Reading an antibody interface on the iron donor protein CyaY

The surface that the binder covered on CyaY, from Pajaroellobacter abortibovis, was a stretch of strands and an acidic loop, edged by helices. Charged side chains surrounded a small patch of valines. The binder was an antibody Fv, and each chain is numbered sequentially. All structures and binding outcomes here came from a model, and none was measured.

Target: MGRDMESIIYDRRVEDVFRRLDKGLEKVDCSLVDYNREEDVVKMTFRNGKQCVLNTRRAASQIWLAARAKGWHFSYDEASGQWIDGKHGRMELFSTIASIVQEESGLVLQWGE

Starting design: VH: QVQLVQSGAEVRKPGASVKVSCKASGDSFSESSFSWVRQAPGQGLEWMGGIILINGRTNYAQAFQGRVTITANESTSTAYMELSSLRSEDTAIYYCARHNVLNLGRDYWGAGTLVTVSS VL: DIQMTQSPSTLSASIGDRVTITCRASEGVSKGLAWYQQKPGKAPKLLIYKASKLKSGAPSRFSGSGSGTDFTLTISSLQPDDFATYYCQQYQNAPRTFGGGTKLEIK

Backbone model:
């Protein structure tokens, strides 16, 4: 069985997410946010020892985020071109990460553009 | 402390399959990813594939796509690599490596399993 | 698959020398680059991860630098224990890939 078109599209969209995360976080002072990525898993560790973990759930076509004893399940929204978790009032992936980083480290992220 | 114990040396004929195991000790198995890396005599390291236990994702190097299967059993803390359609050039030492995706500085390797493919 | 080109393939040096080994990725891998040391008959041993972070317990004479596509491993003052083969590995994007290795020899 070859890969289907949905899997290919999902993989490309996830690659774009990781490229943007790397660009936005790789140069941040690691004493504020220690950003680590290994393949499709991201871990951010803050000074207080709290962690934010992001990983992919390919079978569900989602990106999962865990922080603050909470979990988000983002799905790609075709109309907006954004990754959205409807359970938390349609929170967008990058703004959610920025909110967590600001709360845990005080850093205000600029997502390039 | 983490230790990785690999299964013993194997001899196979061309066309057969081999399955190598890698039993991990210590805590944090579910935070691990496992890589399988081979090294033919006198040659460099070749990454074959791996499994990320946080999400169950497997990835394979293009050269092994379709011939290698990597699995893990969390209840026994054991990772497995199966290589099918063996050829003489598959004669190598096969290493398992355990990476902690939540602590990148924690990286552990097994002692290797010699697989010999000969007619 | 991202190709990792490592140079030189063999390096001869004397104890006390400063040595530099380079690794180039065919695509950007950000800081997702590790350096491994391997001695004959032994499994590889992690020295450096995230391009420049020294693994706990590794000698401070080892350092790494670089980001994106170009990376360097430096040994500031070569010791007898450092004669080995060194491999870079990118782990940012699956599948992971190793460089071809650099054999570091006495002389």
């Amino acid at each position: 069985m070859g890969r289907d078109m949905e899997s290919i599209i999902y993989d490309r969209r996830v690659e774009d997410v990781f490229r943007r995360l790397d660009k936005g976080l790789e140069k941040v002072d690691c004493s504020l946010v220690d950003y680590n990525r290994e393949e499709d898993v991201v871990k951010m560790t803050f000074r207080n020892g709290k962690q934010c973990v992001l990983n992919t759930r390919r079978a569900a076509s989602q990106i999962w985020l865990a922080a603050r004893a909470k979990g988000w399940h983002f799905s790609y929204d075709e109309a907006s071109g954004q990754w959205i978790d409807g359970k938390h009032g349609r929170m967008e992936l990058f703004s959610t990460i920025a909110s967590i980083v600001q709360e845990e480290s005080g850093l205000v992220l600029q997502w390039g553009e | 402390q983490v230790q990785l114990v690999q299964s013993g040396a194997e001899v196979r004929k061309p066309g057969a399959s081999v399955k190598v195991s890698c039993k991990a000790s210590g805590d944090s198995f579910s935070e691990s990813s496992f890589s399988w890396v081979r090294q033919a005599p006198g040659q460099g390291l070749e990454w074959m594939g791996g499994i990320i236990l946080i999400n169950g994702r497997t990835n394979y190097a293009q050269a092994f796509q379709g011939r290698v299967t990597i699995t893990a059993n969390e209840s026994t803390s054991t990772a497995y690599m199966e290589l099918s359609s063996l050829r003489s050039e598959d004669t190598a030492i096969y290493y398992c490596a355990r990476h902690n995706v939540l602590n990148l500085g924690r990286d552990y390797w097994g002692a290797g399993t010699l697989v010999t493919v000969s007619s | 698959d991202i190709q990792m080109t490592q140079s030189p393939s063999t390096l001869s040096a004397s104890i006390g020398d400063r040595v530099t080994i380079t690794c180039r990725a065919s695509e950007g891998v950000s800081k997702g680059l590790a350096w491994y040391q391997q001695k004959p008959g032994k499994a590889p041993k992690l020295l450096i991860y995230k391009a420049s972070k020294l693994k706990s317990g590794a000698p401070s004479r080892f350092s790494g630098s670089g980001s994106g596509t170009d990376f360097t491993l430096t040994i500031s003052s070569l010791q007898p224990d450092d004669f080995a083969t060194y491999y870079c590995q990118q782990y940012q994007n699956a599948p992971r890939t190793f460089g071809g290795g650099t054999k570091l020899e006495i002389k």

Each step edited the current lead, initially the starting design, and was judged against it.

For the variant with heavy-chain p.Ile52Leu and light-chain p.Lys53His, predicted affinity stayed level. In CDR-H2, Ile52 had rested against the target's Glu39 and Val41, while leucine reached only Glu39. Light-chain position 53 made no lasting contact either way. Keeping a similar hydrocarbon seemed tolerable, but the lead was unchanged.

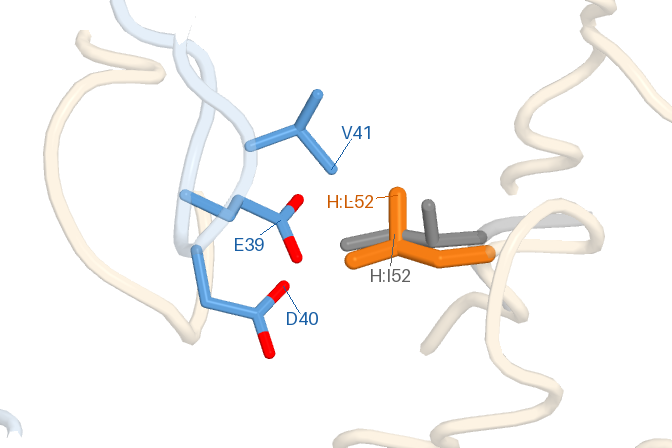
Heavy-chain p.Ile52Leu beside target Glu39, Asp40 and Val41, with the old side chain gray, the new one orange and target residues blue. Here and below, any dashes link polar atoms that lie close in one sampled model; the text follows the consensus of the predictions, so the two can differ.

With heavy-chain p.Ile52Ser and light-chain p.Tyr91Phe included, the binder was expected to underperform the current lead. Serine removed most of the hydrocarbon facing target Val41, and phenylalanine removed the hydroxyl from a CDR-L3 ring that had lain against target Glu38. The variant could not be placed reliably, and either edit might have been responsible.

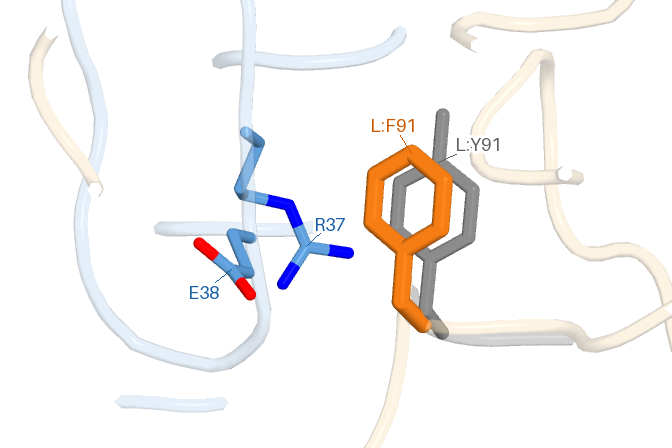
Light-chain p.Tyr91Phe with target Arg37 and Glu38.

Between the current lead and the variant with heavy-chain p.Arg57Lys and p.Leu102Asn, the better predicted binder was the lead, by far. Lysine kept a positive charge where the lead had one close to target Arg58. Asparagine put a polar group where CDR-H3 Leu102 had pressed against target Lys43 and Val53. Lost packing was plausible, though the variant's position was uncertain.

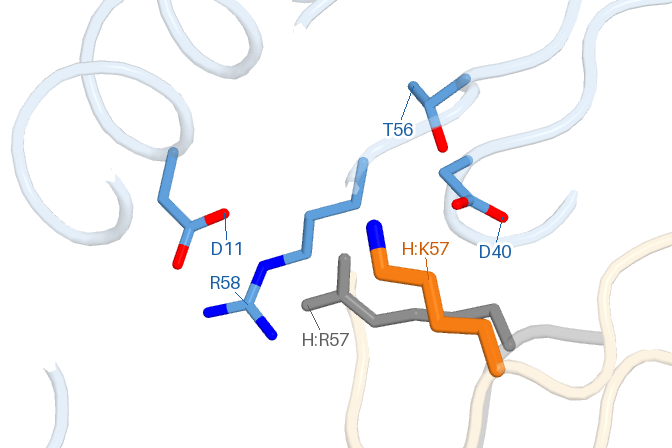
Heavy-chain p.Arg57Lys, laid onto the earlier pose, with target Asp11, Asp40, Thr56 and Arg58.

For the light-chain p.Ser30Asn variant, predicted affinity fell. This CDR-L1 serine had hydrogen-bonded to target Glu26. Asparagine can also donate such a bond, so its extra bulk may have been the difficulty, but no dependable structure showed this.

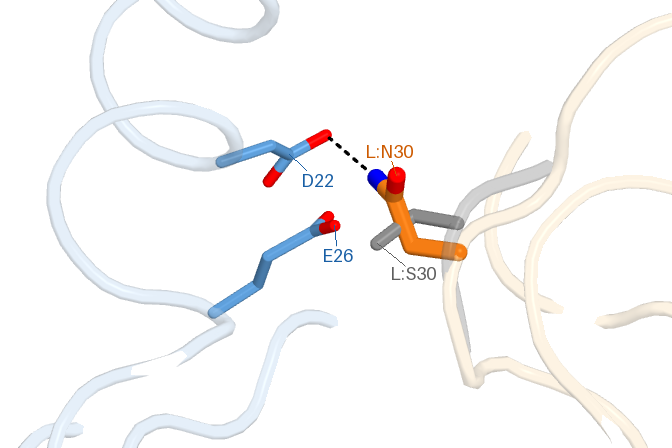
Light-chain p.Ser30Asn with target Asp22 and Glu26.

Carrying heavy-chain p.Leu102Gln and p.Leu104Asn, the binder was predicted to fall far behind the current lead. These CDR-H3 leucines had covered target Lys43 and Val53, and Asn36 and Glu38, respectively. Amides are costly to bury without partners, a possible explanation, although the model settled on no clear arrangement.

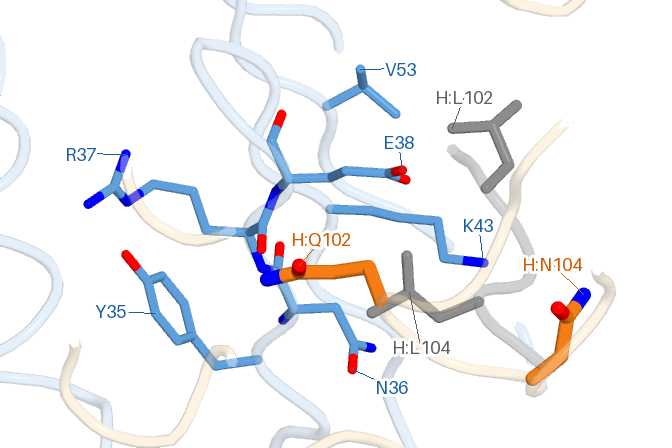
Heavy-chain p.Leu102Gln and p.Leu104Asn, laid onto the earlier pose, with target Asn36, Glu38, Lys43 and Val53.

Of the current lead and the variant with heavy-chain p.Ile54His and light-chain p.Gln92Glu, the model strongly preferred the lead. Heavy-chain Ile54 had only grazed target Asn55, whereas light-chain Gln92 had hydrogen-bonded to target Asp22. Glutamate there would set acid against acid, but the uncertain placement and the paired edit left that an inference.

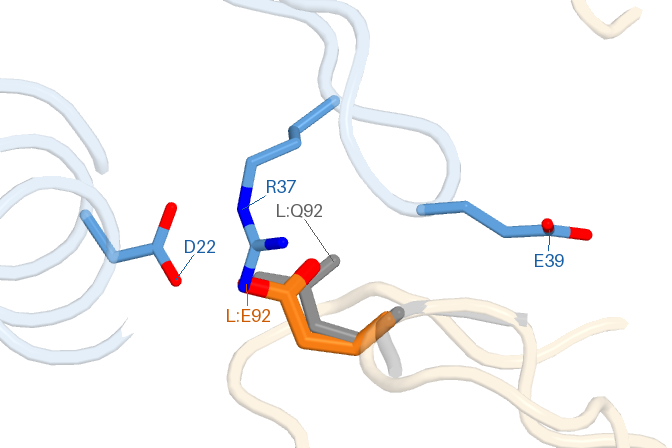
Light-chain p.Gln92Glu, laid onto the earlier pose, with target Asp22, Arg37 and Glu39.

For the heavy-chain p.Leu104Ile variant, computed affinity held about steady. Isoleucine stayed against target Asn36 and let go of Glu38, suggesting that the exact shape of this hydrocarbon mattered little. The starting design remained the lead.

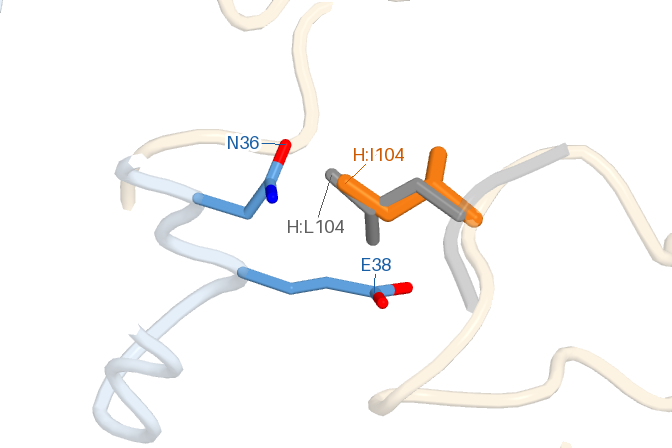
Heavy-chain p.Leu104Ile with target Asn36 and Glu38.

With light-chain p.Gln92His and p.Asn93Tyr, the binder was predicted to outbind the current lead. Histidine kept the glutamine's bond to target Asp22 and its backbone bonds to Arg37 and Glu39, and added a side-chain hydrogen bond to Arg37. Tyrosine traded the asparagine's hydrogen bond to Arg37 for packing, as suits an aromatic ring beside arginine. Although heavy-chain Asn55 lost its bond to target Asp40, both edits were carried forward.

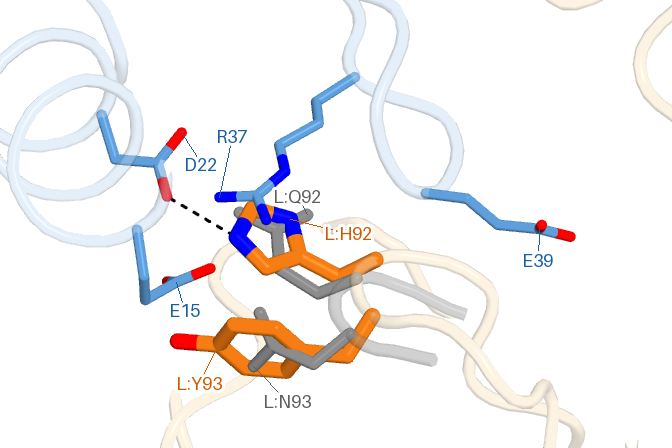
Light-chain p.Gln92His and p.Asn93Tyr with target Glu15, Asp22, Arg37 and Glu39.

Between the current lead and the light-chain p.His92Tyr variant, the better modelled binder was the lead. Tyrosine still bonded to target Asp22 and now leaned on it, but lost the side-chain hydrogen bond to Arg37. Light-chain Lys50 also lost its bond to target Asn36. The compact histidine apparently bridged acid and base better.

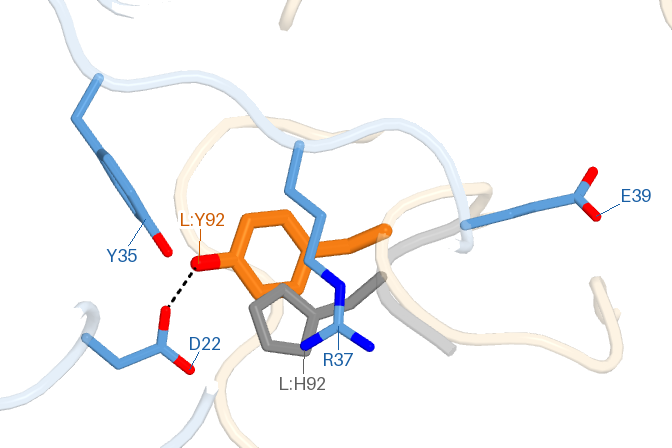
Light-chain p.His92Tyr with target Asp22, Tyr35, Arg37 and Glu39.

For the variant with heavy-chain p.Gly56Asp and light-chain p.Ser30Gly, predicted affinity rose. The CDR-H2 aspartate brushed target Arg57, where glycine had made no steady contact, perhaps supplying a favorable opposite charge. Light-chain Gly30 gave up the hydrogen bond to target Glu26 and merely skimmed it. Heavy-chain Leu102 also regained its packing with target Val53. This pair joined the lead.

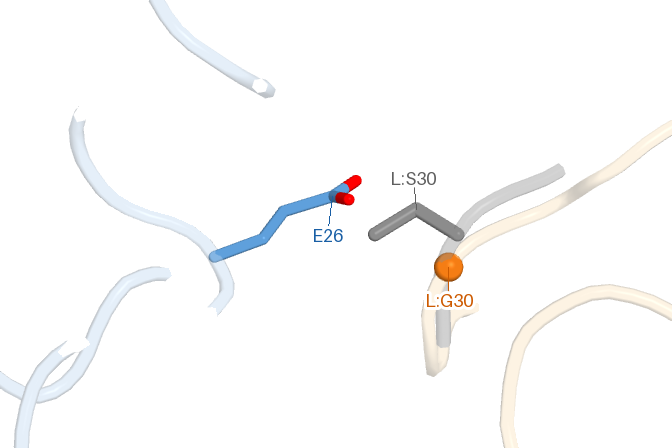
Light-chain p.Ser30Gly with target Glu26.

With heavy-chain p.Leu102Gln alone, the binder was expected to trail the current lead badly. The backbone hydrogen bond to target Lys43 survived, but the packing against Val53 disappeared. This isolated the side chain and suggested that the valine needed a nonpolar partner, consistent with the earlier polar replacements.

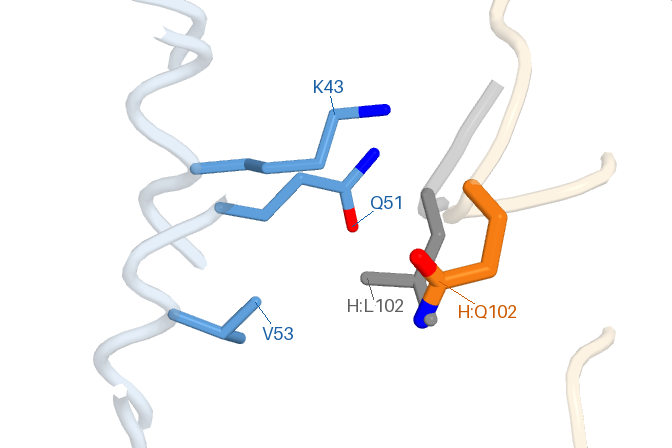
Heavy-chain p.Leu102Gln with target Lys43, Gln51 and Val53.

Of the current lead and the variant with heavy-chain p.Leu102Glu and p.Leu104Asn, the lead was much the better predicted binder. Glutamate left target Val53 for Asn36, keeping the backbone bond to Lys43 and adding one to Glu38. Heavy-chain Asn104 lost the leucine's hold on target Asn36, and heavy-chain Ile52 slid from target Val41 to Asp40. The new contacts apparently could not replace the nonpolar ones.

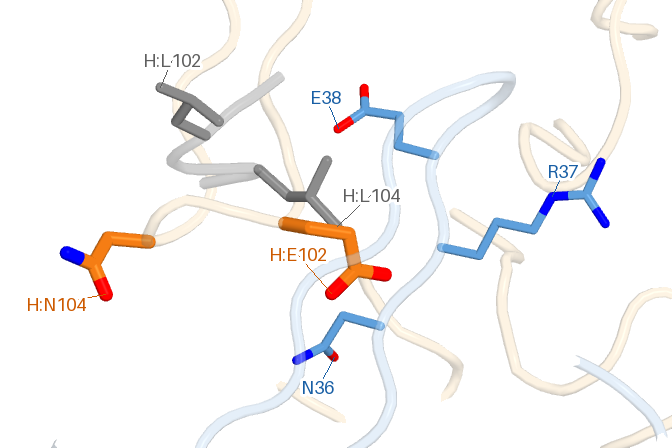
Heavy-chain p.Leu102Glu and p.Leu104Asn, with the old binder laid onto the new pose, beside target Asn36, Arg37 and Glu38.

For the heavy-chain p.Asp56Gly variant, computed affinity dropped. This reversal removed the light contact with target Arg57, and new packing by heavy-chain Asn55 and light-chain Arg96 did not compensate. The aspartate therefore contributed in its own right, probably through charge attraction, which needs little direct contact.

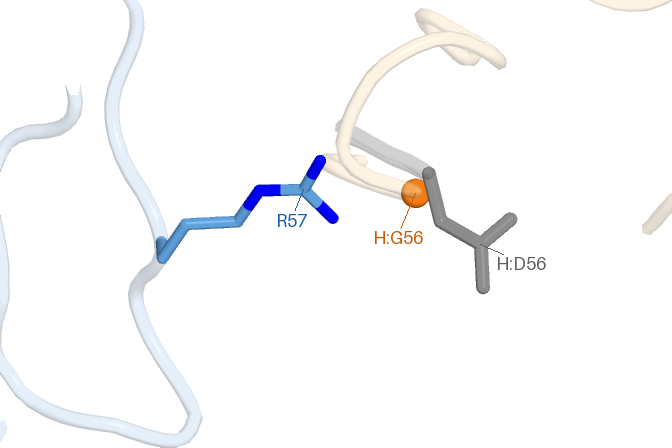
Heavy-chain p.Asp56Gly with target Arg57.

With heavy-chain p.Ile52Tyr and light-chain p.Arg96Glu, the binder was predicted to do far worse than the current lead. The CDR-L3 arginine had formed salt bridges with target Glu38 and Glu39, which glutamate would be expected to repel. Tyrosine might also have crowded target Val41. No trustworthy structure emerged to separate these explanations.

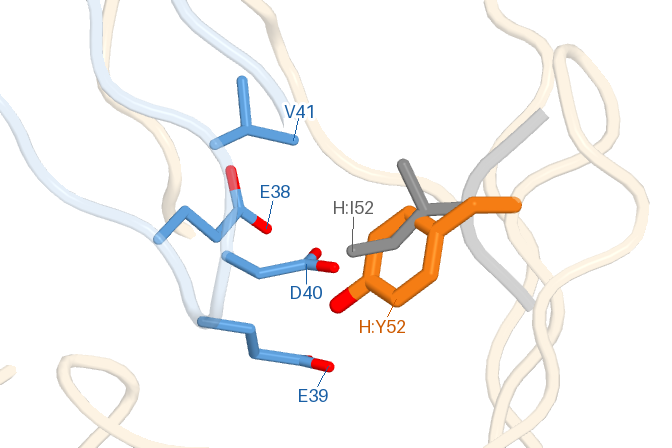
Heavy-chain p.Ile52Tyr, laid onto the earlier pose, with target Glu38, Glu39, Asp40 and Val41.

Between the current lead and the variant with heavy-chain p.Ile54Val and p.Leu104Ser, the model favored the lead. Valine lost the isoleucine's packing with target Asn55, though its backbone bonded to target Arg57. Serine left target Asn36 and scarcely reached Glu38. Both side chains had shrunk, and either loss of cover could have mattered.

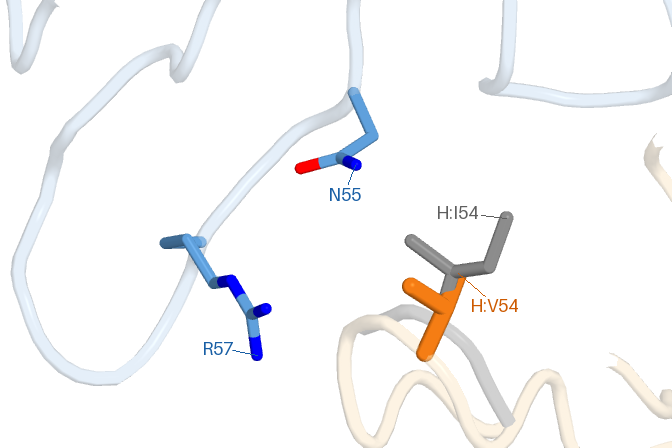
Heavy-chain p.Ile54Val with target Asn55 and Arg57.

For the variant with light-chain p.Lys50Asn and p.Tyr91His, predicted affinity fell steeply. In CDR-L2, asparagine kept contact with target Asn36 but lost the lysine's salt bridge to Asp34 and its bond to the Tyr35 backbone. Histidine kept the backbone bond to target Glu39 but lost the tyrosine's packing with Glu38. Heavy-chain Ile52 also left target Val41. A new bond from light-chain Lys53 to target Asn36 seemed poor compensation.

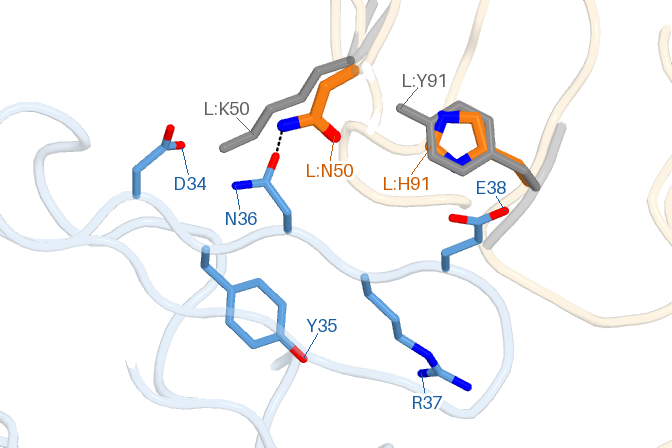
Light-chain p.Lys50Asn and p.Tyr91His with target Asp34, Tyr35, Asn36 and Glu38.

With heavy-chain p.His99Asn included, the binder was expected to outbind the current lead. The CDR-H3 histidine had hardly met target Glu38, whereas asparagine hydrogen-bonded to it, and light-chain Arg96 gained packing with target Glu39. The smaller amide probably presented its donor better to the carboxylate. This variant became the lead.

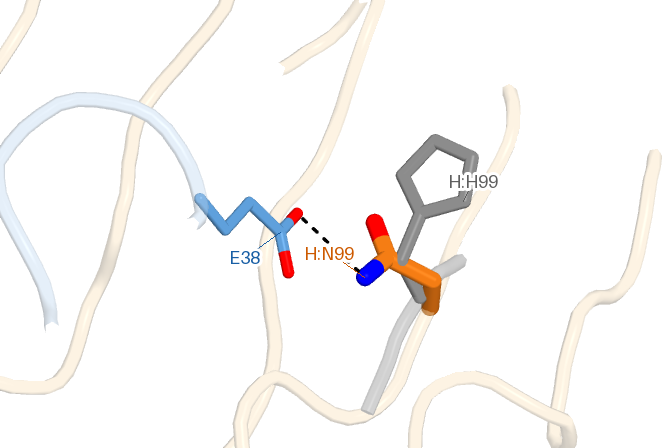
Heavy-chain p.His99Asn with target Glu38.

That lead was the best design overall, predicted to bind far better than the start and with a confidently modelled interface. It carried heavy-chain p.Gly56Asp and p.His99Asn, and light-chain p.Ser30Gly, p.Gln92His and p.Asn93Tyr.

Final design: VH: QVQLVQSGAEVRKPGASVKVSCKASGDSFSESSFSWVRQAPGQGLEWMGGIILINDRTNYAQAFQGRVTITANESTSTAYMELSSLRSEDTAIYYCARNNVLNLGRDYWGAGTLVTVSS VL: DIQMTQSPSTLSASIGDRVTITCRASEGVGKGLAWYQQKPGKAPKLLIYKASKLKSGAPSRFSGSGSGTDFTLTISSLQPDDFATYYCQQYHYAPRTFGGGTKLEIK

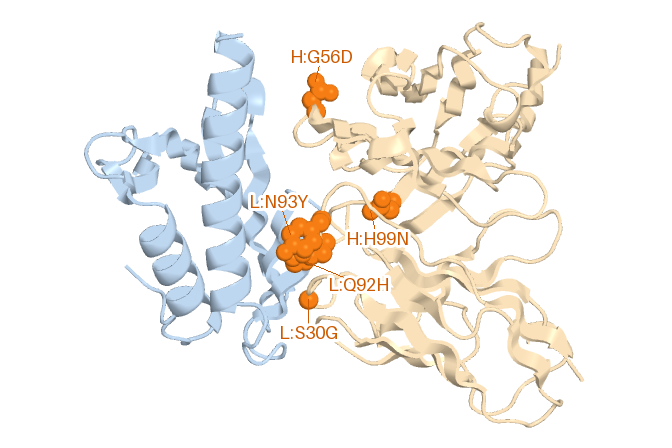
The whole final complex, with the target pale blue, the binder pale orange and side chains that differ from the start as orange spheres.

The predictions favored a binder built around target Glu38 and Glu39, with a positive charge at light-chain Arg96, hydrogen-bond donors at heavy-chain Asn59 and Asn99, and an aromatic ring at light-chain Tyr91. Nearby, light-chain His92 bridged target Asp22 and Arg37, and light-chain Lys50 paired with target Asp34. The target's valines favored aliphatic cover, from heavy-chain Ile52 and Val101 over Val41 and, most clearly, heavy-chain Leu102 over Val53. An acid at heavy-chain position 56 suited target Arg57, and leucine or isoleucine served at heavy-chain 104.

The predictions argued against a polar side chain at heavy-chain 102, tyrosine at light-chain 92 and asparagine at light-chain 30. On the weaker evidence of paired edits, they also discouraged acids at light-chain 92 or 96, losing the charge at light-chain 50, and small polar residues at heavy-chain 52 or 104.